Designing a minibinder for a Vagococcus ACT domain protein

The binder covers an exposed strand edge on its target, an ACT domain-containing protein from Vagococcus, together with a short helix and loops bearing aromatic side chains. All structures and binding effects here come from computation, and none from experiment.

Target sequence: MKLLLNEEEHYSVVQFPASYQPNMVEMKGFKSVIWTAEECSVVAVTAQLDPTEAIAVEDGWVLLQISGVLDFALTGILTQIANPLAEAGVSIFALSTYNTDYVLLKAVDVERSLPVLAAAGHQVTTA

Starting binder, 84 residues: QESQIVDIGFASERDAEEALARLEREVGREYARELDIRAASLKARGRPFPYMIQVSGRAPKEVFARIPAIGREPNALQIIMRDQ

Folding the sequences together gives this model.
């Protein structure tokens, strides 16, 4: 698959109290918020986050995007990326939109992940 | 005017259907020319929030600022927002 990566944009994963209300429209770039009964989990560009009320912060993530628009009926798309990386010992997590999947991986793992993805038949374009 | 893509994912099809109806009433009618509102099930991807609504287009910032509030009645949802 064709994958897009911007190594210059670093993301943080932040745990906030479940009542937390991020001002998403004022945050630039890609951002994801998950509310559950237990927490508000935010993924955003590190510079766009105010960690004041944070319970926990994990810095040093980069965002890998599956390029294009995925057919809703397709199965196993994410696993074609996740499995080679897992076999190489690279930790990831995934976010899905209407159009495509996004994968976060640690910036320190990018250099070793690129040949793994290429060997699995993926093409990574960097910005 | 901003150009945004907003994805709202639900664990429940009923919650997604109710949110879609609210979104169409509160935003879709007024901005029908500017915004595209689409809904689909992504169950084949095996993800935790498979019932998805996407709003995309060009509108004032305050229109996009209201969208997250529409989905907040469920105990669990995901919102992704990004520039287009």
């Amino acid at each position: 698959m064709k994958l897009l990566l911007n190594e210059e944009e670093h993301y943080s994963v932040v745990q906030f109290p479940a009542s937390y209300q991020p001002n998403m429209v004022e945050m630039k770039g890609f951002k994801s918020v998950i509310w559950t009964a237990e927490e508000c989990s935010v993924v955003a560009v590190t510079a766009q986050l105010d960690p004041t009320e944070a319970i926990a912060v994990e810095d040093g993530w980069v965002l890998l995007q599956i390029s294009g628009v995925l057919d809703f009926a397709l199965t196993g798309i994410l696993t074609q990326i996740a499995n080679p990386l897992a076999e190489a010992g690279v930790s990831i997590f995934a976010l899905s939109t209407y159009n495509t999947d996004y994968v976060l991986l640690k910036a320190v793992d990018v250099e070793r992940s690129l040949p793994v993805l290429a060997a699995a038949g993926h093409q990574v374009t960097t910005a | 005017q901003e150009s945004q893509i907003v994805d709202i994912g639900f664990a429940s099809e009923r919650d997604a259907e109710e949110a879609l109806a609210r979104l169409e009433r509160e935003v879709g009618r007024e901005y029908a020319r500017e915004l595209d509102i689409r809904a689909a099930s992504l169950k084949a991807r095996g993800r935790p929030f498979p019932y998805m609504i996407q709003v995309s287009g060009r509108a004032p910032k305050e229109v996009f600022a209201r969208i997250p509030a529409i989905g907040r009645e469920p105990n669990a949802l995901q919102i992704i927002m990004r520039d287009q």

At the outset, binder strand 4 pairs through its backbone with target K31, V33 and W35. Binder helix 2 meets target V25 and E26, while the other strands and a loop reach target F72, T97 and Y98. Every swap is made in the binder, on the working design, meaning the best one so far.

1. Q: What happens with A44->E in the binder's loop and L77->R in strand 4?

A: The predicted effect is positive, and this becomes the working design. E44 only grazes target F72 and T75, where alanine rested against A73. R77 keeps the backbone hydrogen bond to target W35 but gives up leucine's packing there. These thinner contacts do not explain the gain, and neither swap can be credited alone.

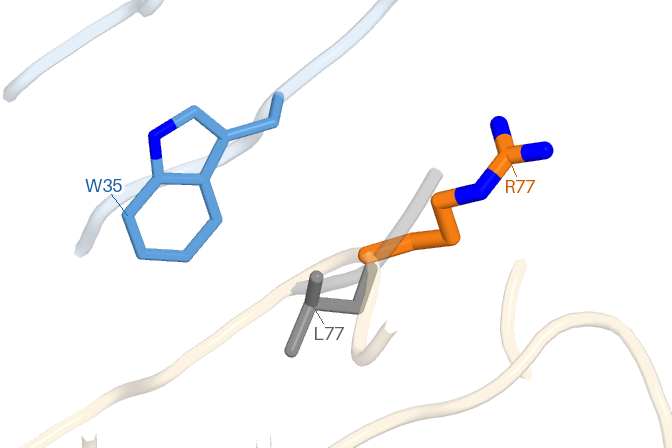
L77->R beside target W35, with the old side chain gray, the new one orange and the target blue. These views use one predicted model apiece and draw its polar contacts as dashes; the text counts only contacts that most of the models share.

2. Q: How does the binder fare with E2->L in strand 1 and F49->V in the loop?

A: The pair is predicted to destabilize the complex and is dropped. L2 adds a faint touch on target V25, but V49 loses phenylalanine's contact with target I34. Valine may be too short to cover that hydrophobic side chain.

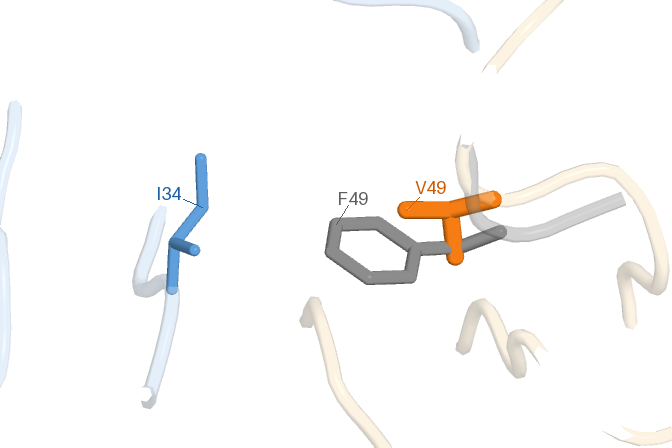
F49->V near target I34.

3. Q: What follows from E44->Q in the loop and M81->K in strand 4?

A: Together they are predicted to be severely damaging, so neither stays. Q44 settles against target A73. K81 retains methionine's contacts with target M24 and K31, backbone bond included. A plausible cost is a positive charge placed beside a nonpolar methionine and another lysine.

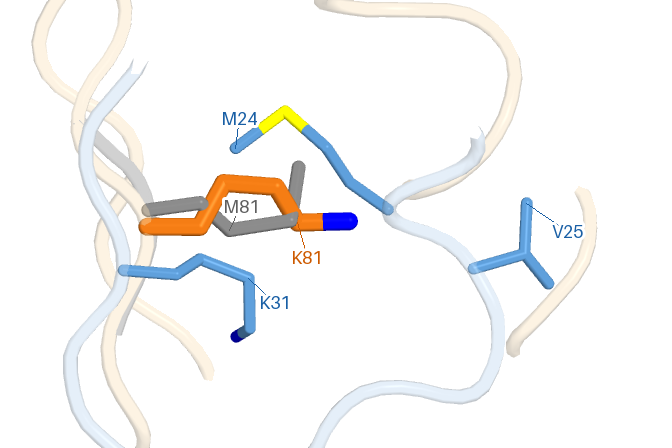
M81->K among target M24, V25 and K31.

4. Q: What about A39->Q in strand 2 with Q78->F in strand 4?

A: The predicted effect is strongly negative, and both are discarded. Position 39 skims target Y98 before and after, and F78 lies against target I34 as glutamine did. The contacts give no clear cause, though the ring may be too bulky beside the paired strands.

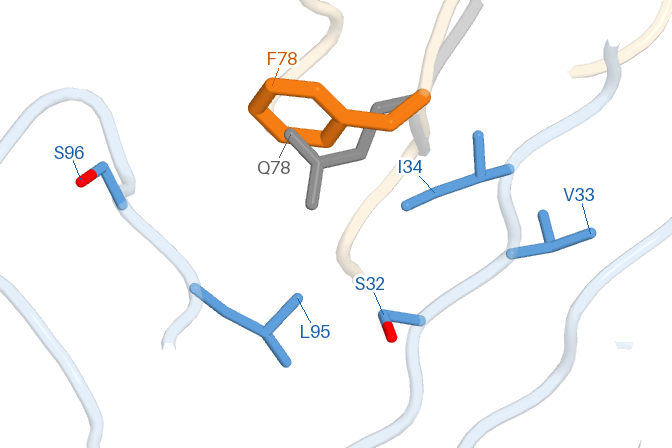
Q78->F with target S32, V33, I34, L95 and S96.

5. Q: How does the loop respond to R45->P and R47->G?

A: These swaps are predicted to be damaging, and the arginines stay. P45 loses the hydrogen bond to target L70's backbone. G47 loses all steady contact, including a hydrogen bond to target S96 and a salt bridge to D101. New hydrogen bonds nearby apparently fail to compensate, and proline and glycine may also reshape the loop.

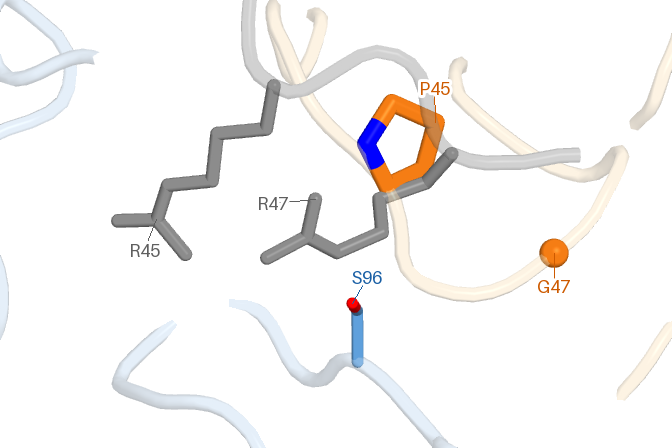
R45->P and R47->G near target S96, with the old binder overlaid on the new pose.

6. Q: What do R38->S in strand 2 and Q54->D in strand 3 do?

A: They are predicted to destabilize the complex and are set aside. Both positions still touch target Y98. Shorter side chains may cover its ring less fully, and aspartate's charge may be awkward beside it.

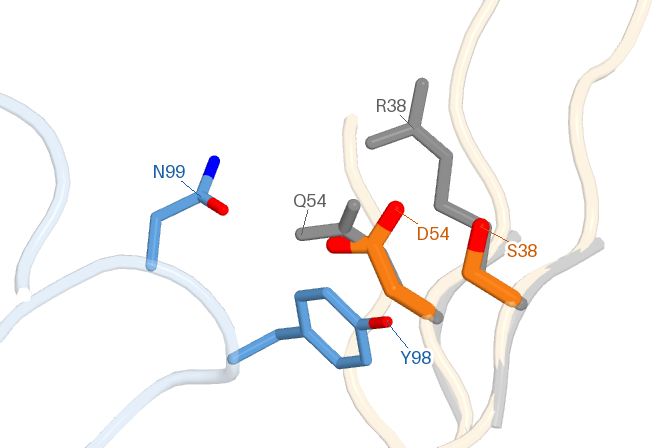
Q54->D and R38->S beside target Y98 and N99.

7. Q: What comes of P68->I and P74->H, both in helix 2?

A: The combination is predicted to be advantageous and becomes the working design. Neither proline held a steady target contact. I68 now nestles against target M24, a natural hydrophobic partner, while H74 stays clear. Removing prolines may also ease the helical backbone, but the two contributions cannot be separated.

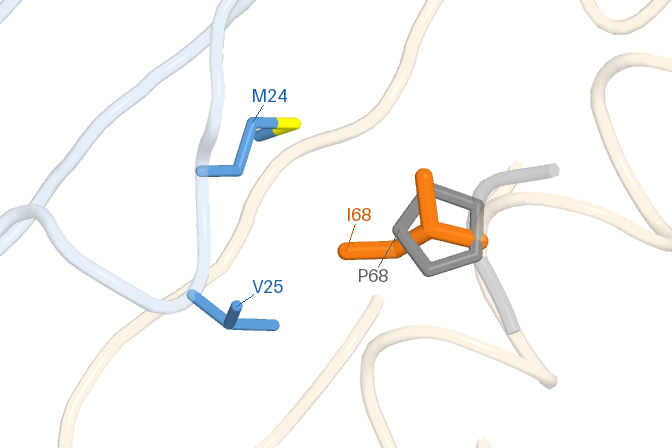
P68->I next to target M24 and V25.

8. Q: How do A40->M in strand 2 and M52->F in strand 3 turn out?

A: The predicted effect is negative, so the working design stands. The larger residues keep the same target partners, F72 and Y98 for position 40, T97 and Y98 for position 52. Binder E44 and R45, however, lose packing with target A73 and L70, suggesting that added bulk nudges the loop away.

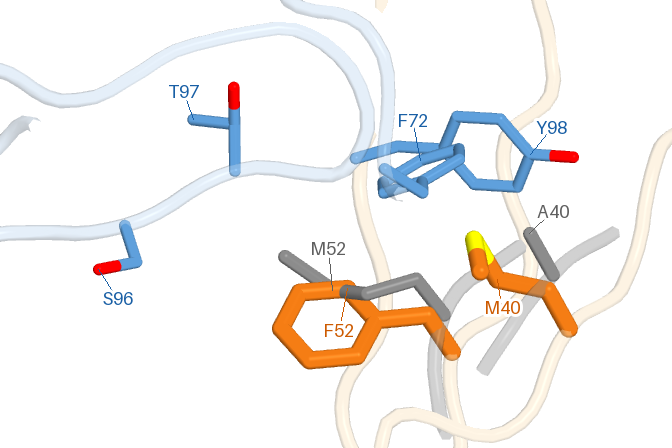
M52->F and A40->M with target F72, S96, T97 and Y98.

9. Q: And M52->N in strand 3, with A65->L in helix 2?

A: These are predicted to be tolerated, without enough benefit to keep. N52 holds target Y98 but releases T97, and L65 meets target V25 as alanine did. Binder R47 loses its polar bonds while R45 gains bonds to the target backbone, perhaps an even trade.

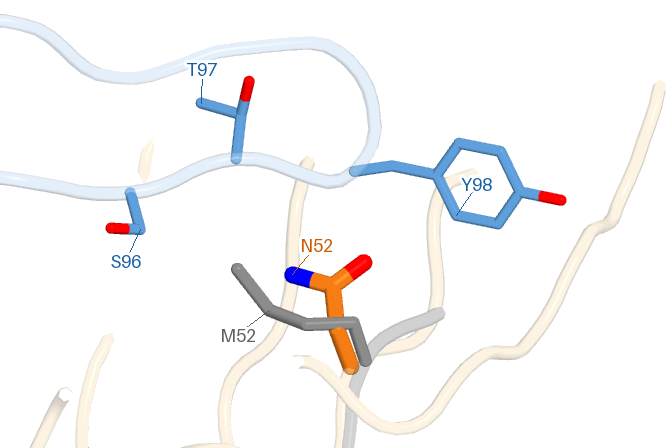
M52->N by target S96, T97 and Y98.

10. Q: What is the result of F49->Y in the loop and I79->V in strand 4?

A: The predicted effect is neutral, and neither is adopted. Y49 still covers target I34. V79 preserves the packing with target M24 and W35 and the backbone bond to V33. Each swap conserves side-chain character, which probably explains the tolerance.

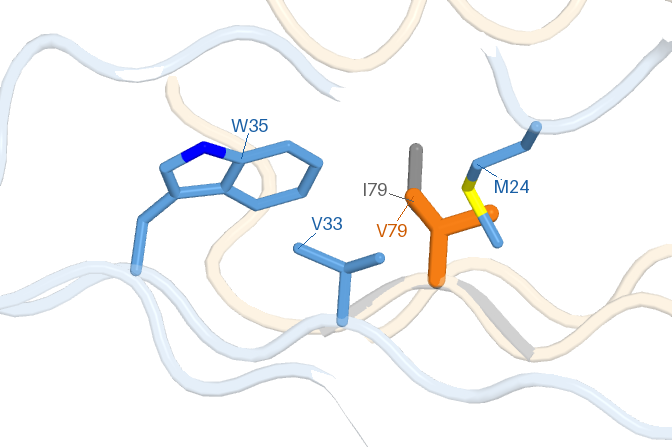
I79->V among target M24, V33 and W35.

11. Q: Where do I68->N in helix 2 and R77->K in strand 4 lead?

A: Predicted stability hardly moves, so I68 and R77 remain. K77 keeps the backbone bond to target W35. N68 merely brushes target M24 and V25, which suggests that isoleucine's packing is not the whole explanation for trial 7.

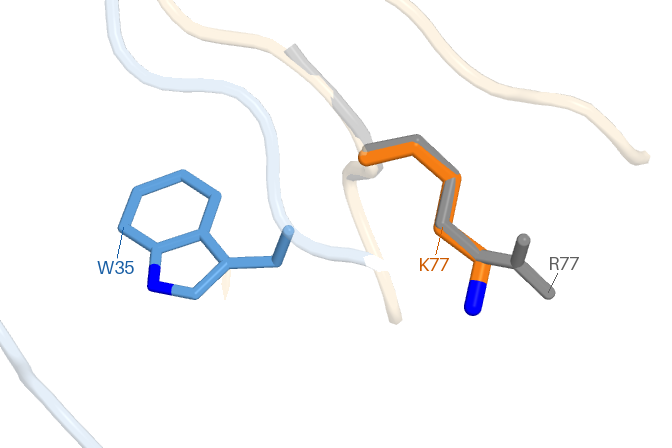
R77->K beside target W35.

12. Q: What happens with K61->R in helix 2 and D83->H in strand 4?

A: Both are predicted to be tolerated, leaving the working design as it is. R61 reproduces lysine's contact with target V25 and salt bridge to E26, as their shared charge allows. H83 gives up only a marginal contact with target G29.

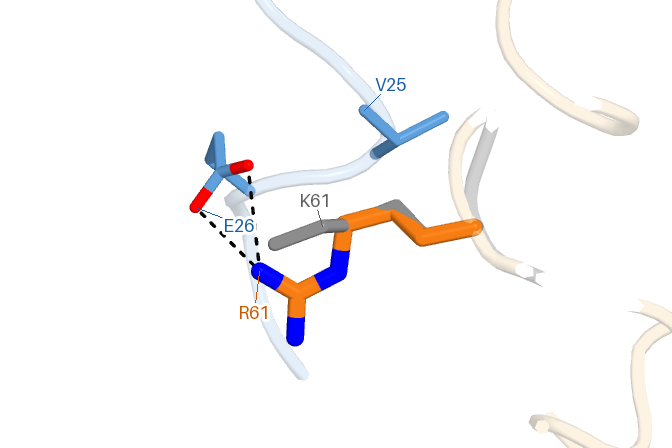
K61->R facing target V25 and E26.

13. Q: What do F49->S in the loop and Q78->D in strand 4 bring?

A: They are predicted to destabilize the complex greatly and are rejected. Both positions leave target I34: S49 finds no steady partner, and D78 meets target F72 instead. Binder E44, R45 and R47 also lose packing. Uncovering I34 and setting a charge beside an aromatic ring could both contribute.

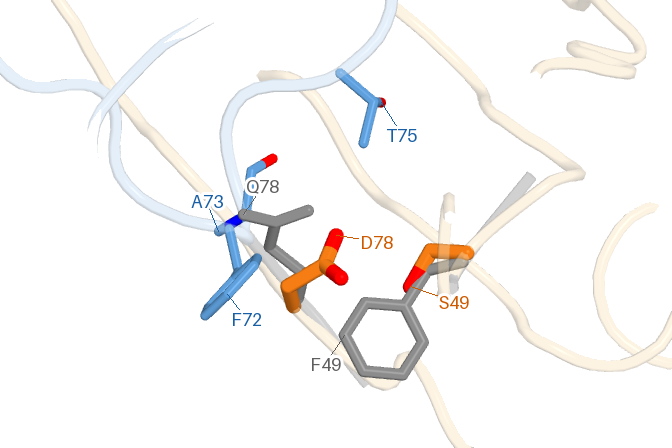
Q78->D and F49->S with target F72, A73 and T75, the old binder overlaid on the new pose.

14. Q: How does strand 4 take I80->D and M81->W?

A: The predicted effect is negative, and neither is retained. D80 hydrogen-bonds to target S32 and still touches T97, but loses isoleucine's packing with F30 and S32. W81 keeps methionine's target partners, M24, V25 and K31. Trading a hydrophobe for a charge seems costly here, though tryptophan's bulk may matter too.

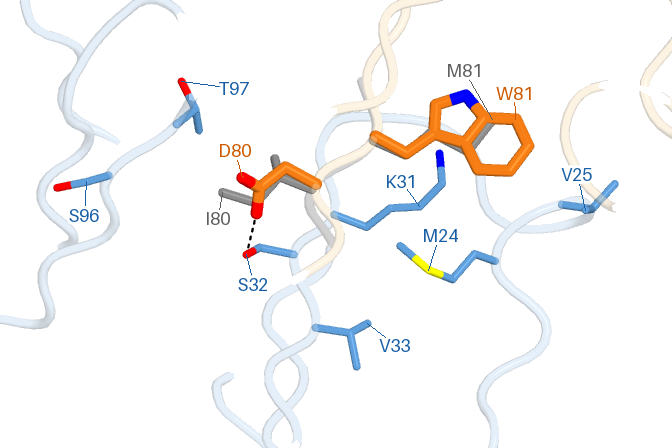
M81->W and I80->D with target M24, V25, K31, S32, V33, S96 and T97.

15. Q: What about E44->H in the loop and R72->V in helix 2?

A: The pair is predicted to be tolerated but is not carried forward. H44 slips from target A73 to light contact with F72 and T75, while V72 rests on target W35 as arginine did. Neither original charge appears essential.

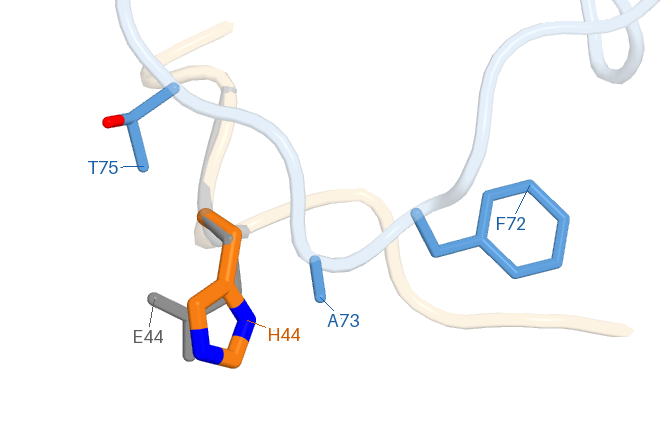
E44->H near target F72, A73 and T75.

16. Q: What follows from R47->A in the loop and K61->P in helix 2?

A: The predicted effect is negligible, and the working design holds. The salt bridges to target D101 and E26 both vanish, leaving slight contacts with S96 and V25. Binder R45 gains hydrogen bonds to the backbone of target T97 and T100, possibly compensating.

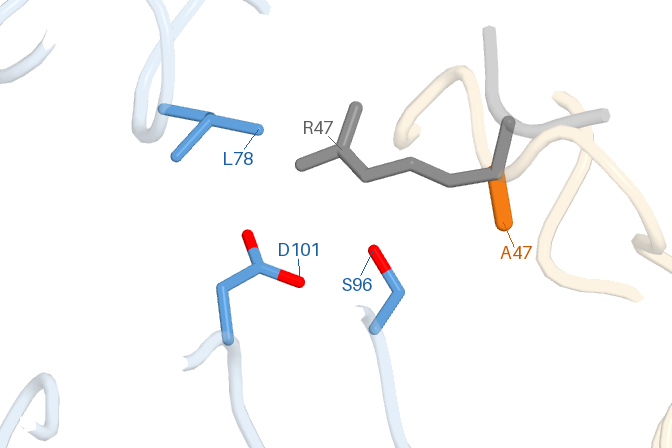
R47->A with target L78, S96 and D101.

17. Q: How do the same positions respond to R47->N and K61->F?

A: These swaps are predicted to be tolerated, with no gain worth keeping. N47 preserves the hydrogen bond to target S96, and F61 just reaches target V25. Both salt bridges again disappear as binder R45 bonds to target T97's backbone, hinting that trial 5's loss owes more to proline or glycine than to R47's missing charge.

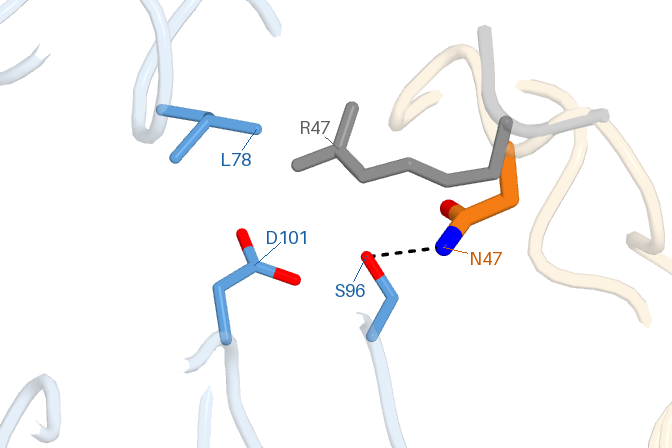
R47->N with target L78, S96 and D101.

18. Q: What comes of A40->L in strand 2 and R72->E in helix 2?

A: They are predicted to be damaging and are dropped. L40 keeps alanine's contacts with target F72 and Y98, and E72 still meets target W35. As in trial 8, enlarging position 40 coincides with binder E44 leaving target A73. Crowding is plausible, although the charge reversal at 72 may contribute.

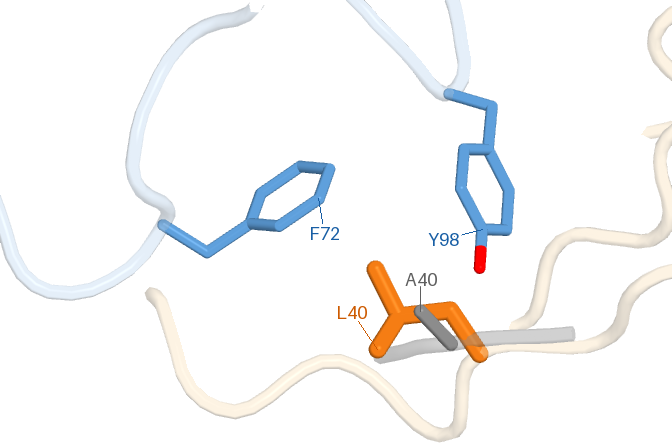
A40->L beside target F72 and Y98.

The best design overall comes from trial 7 and carries A44->E, L77->R, P68->I and P74->H. Its interface is modelled with confidence, and the four swaps together are predicted to stabilize the complex greatly relative to the start.

Final binder: QESQIVDIGFASERDAEEALARLEREVGREYARELDIRAASLKERGRPFPYMIQVSGRAPKEVFARIIAIGREHNARQIIMRDQ

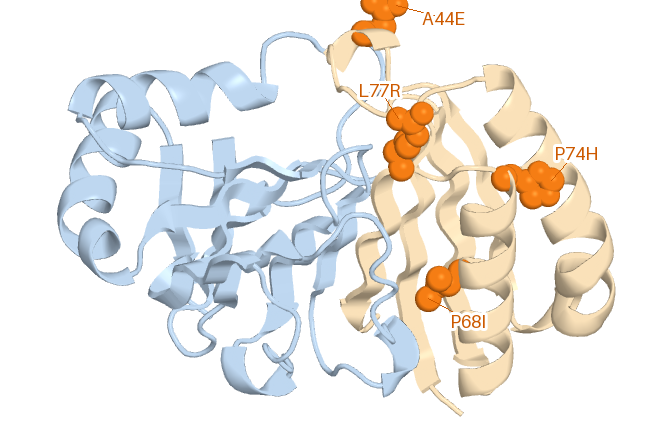
The whole final complex, with the target pale blue, the binder pale orange and side chains differing from the start as orange spheres.

What does this target want? Since every swap comes with a partner, single-position preferences remain inferences. The predictions favor a binder strand whose positions 77, 79 and 81 pair with target W35, V33 and K31. That strand does best with glutamine at 78, a branched hydrophobe at 79, isoleucine at 80 and methionine at 81. Binder position 49 suits an aromatic ring over target I34. Around target F72 and Y98, the favored arrangement is a small alanine at 40 with the longer R38 and Q54 nearby.

The predictions also favor keeping R45 in the binder's loop and doing without the prolines at 68 and 74. Positions 44, 47 and 61 accept varied side chains, and the salt bridges to target E26 and D101 appear dispensable. The changes to avoid are charges at 80 or 81, phenylalanine or aspartate at 78, small residues at 49, bulk at 40, and proline with glycine at 45 and 47.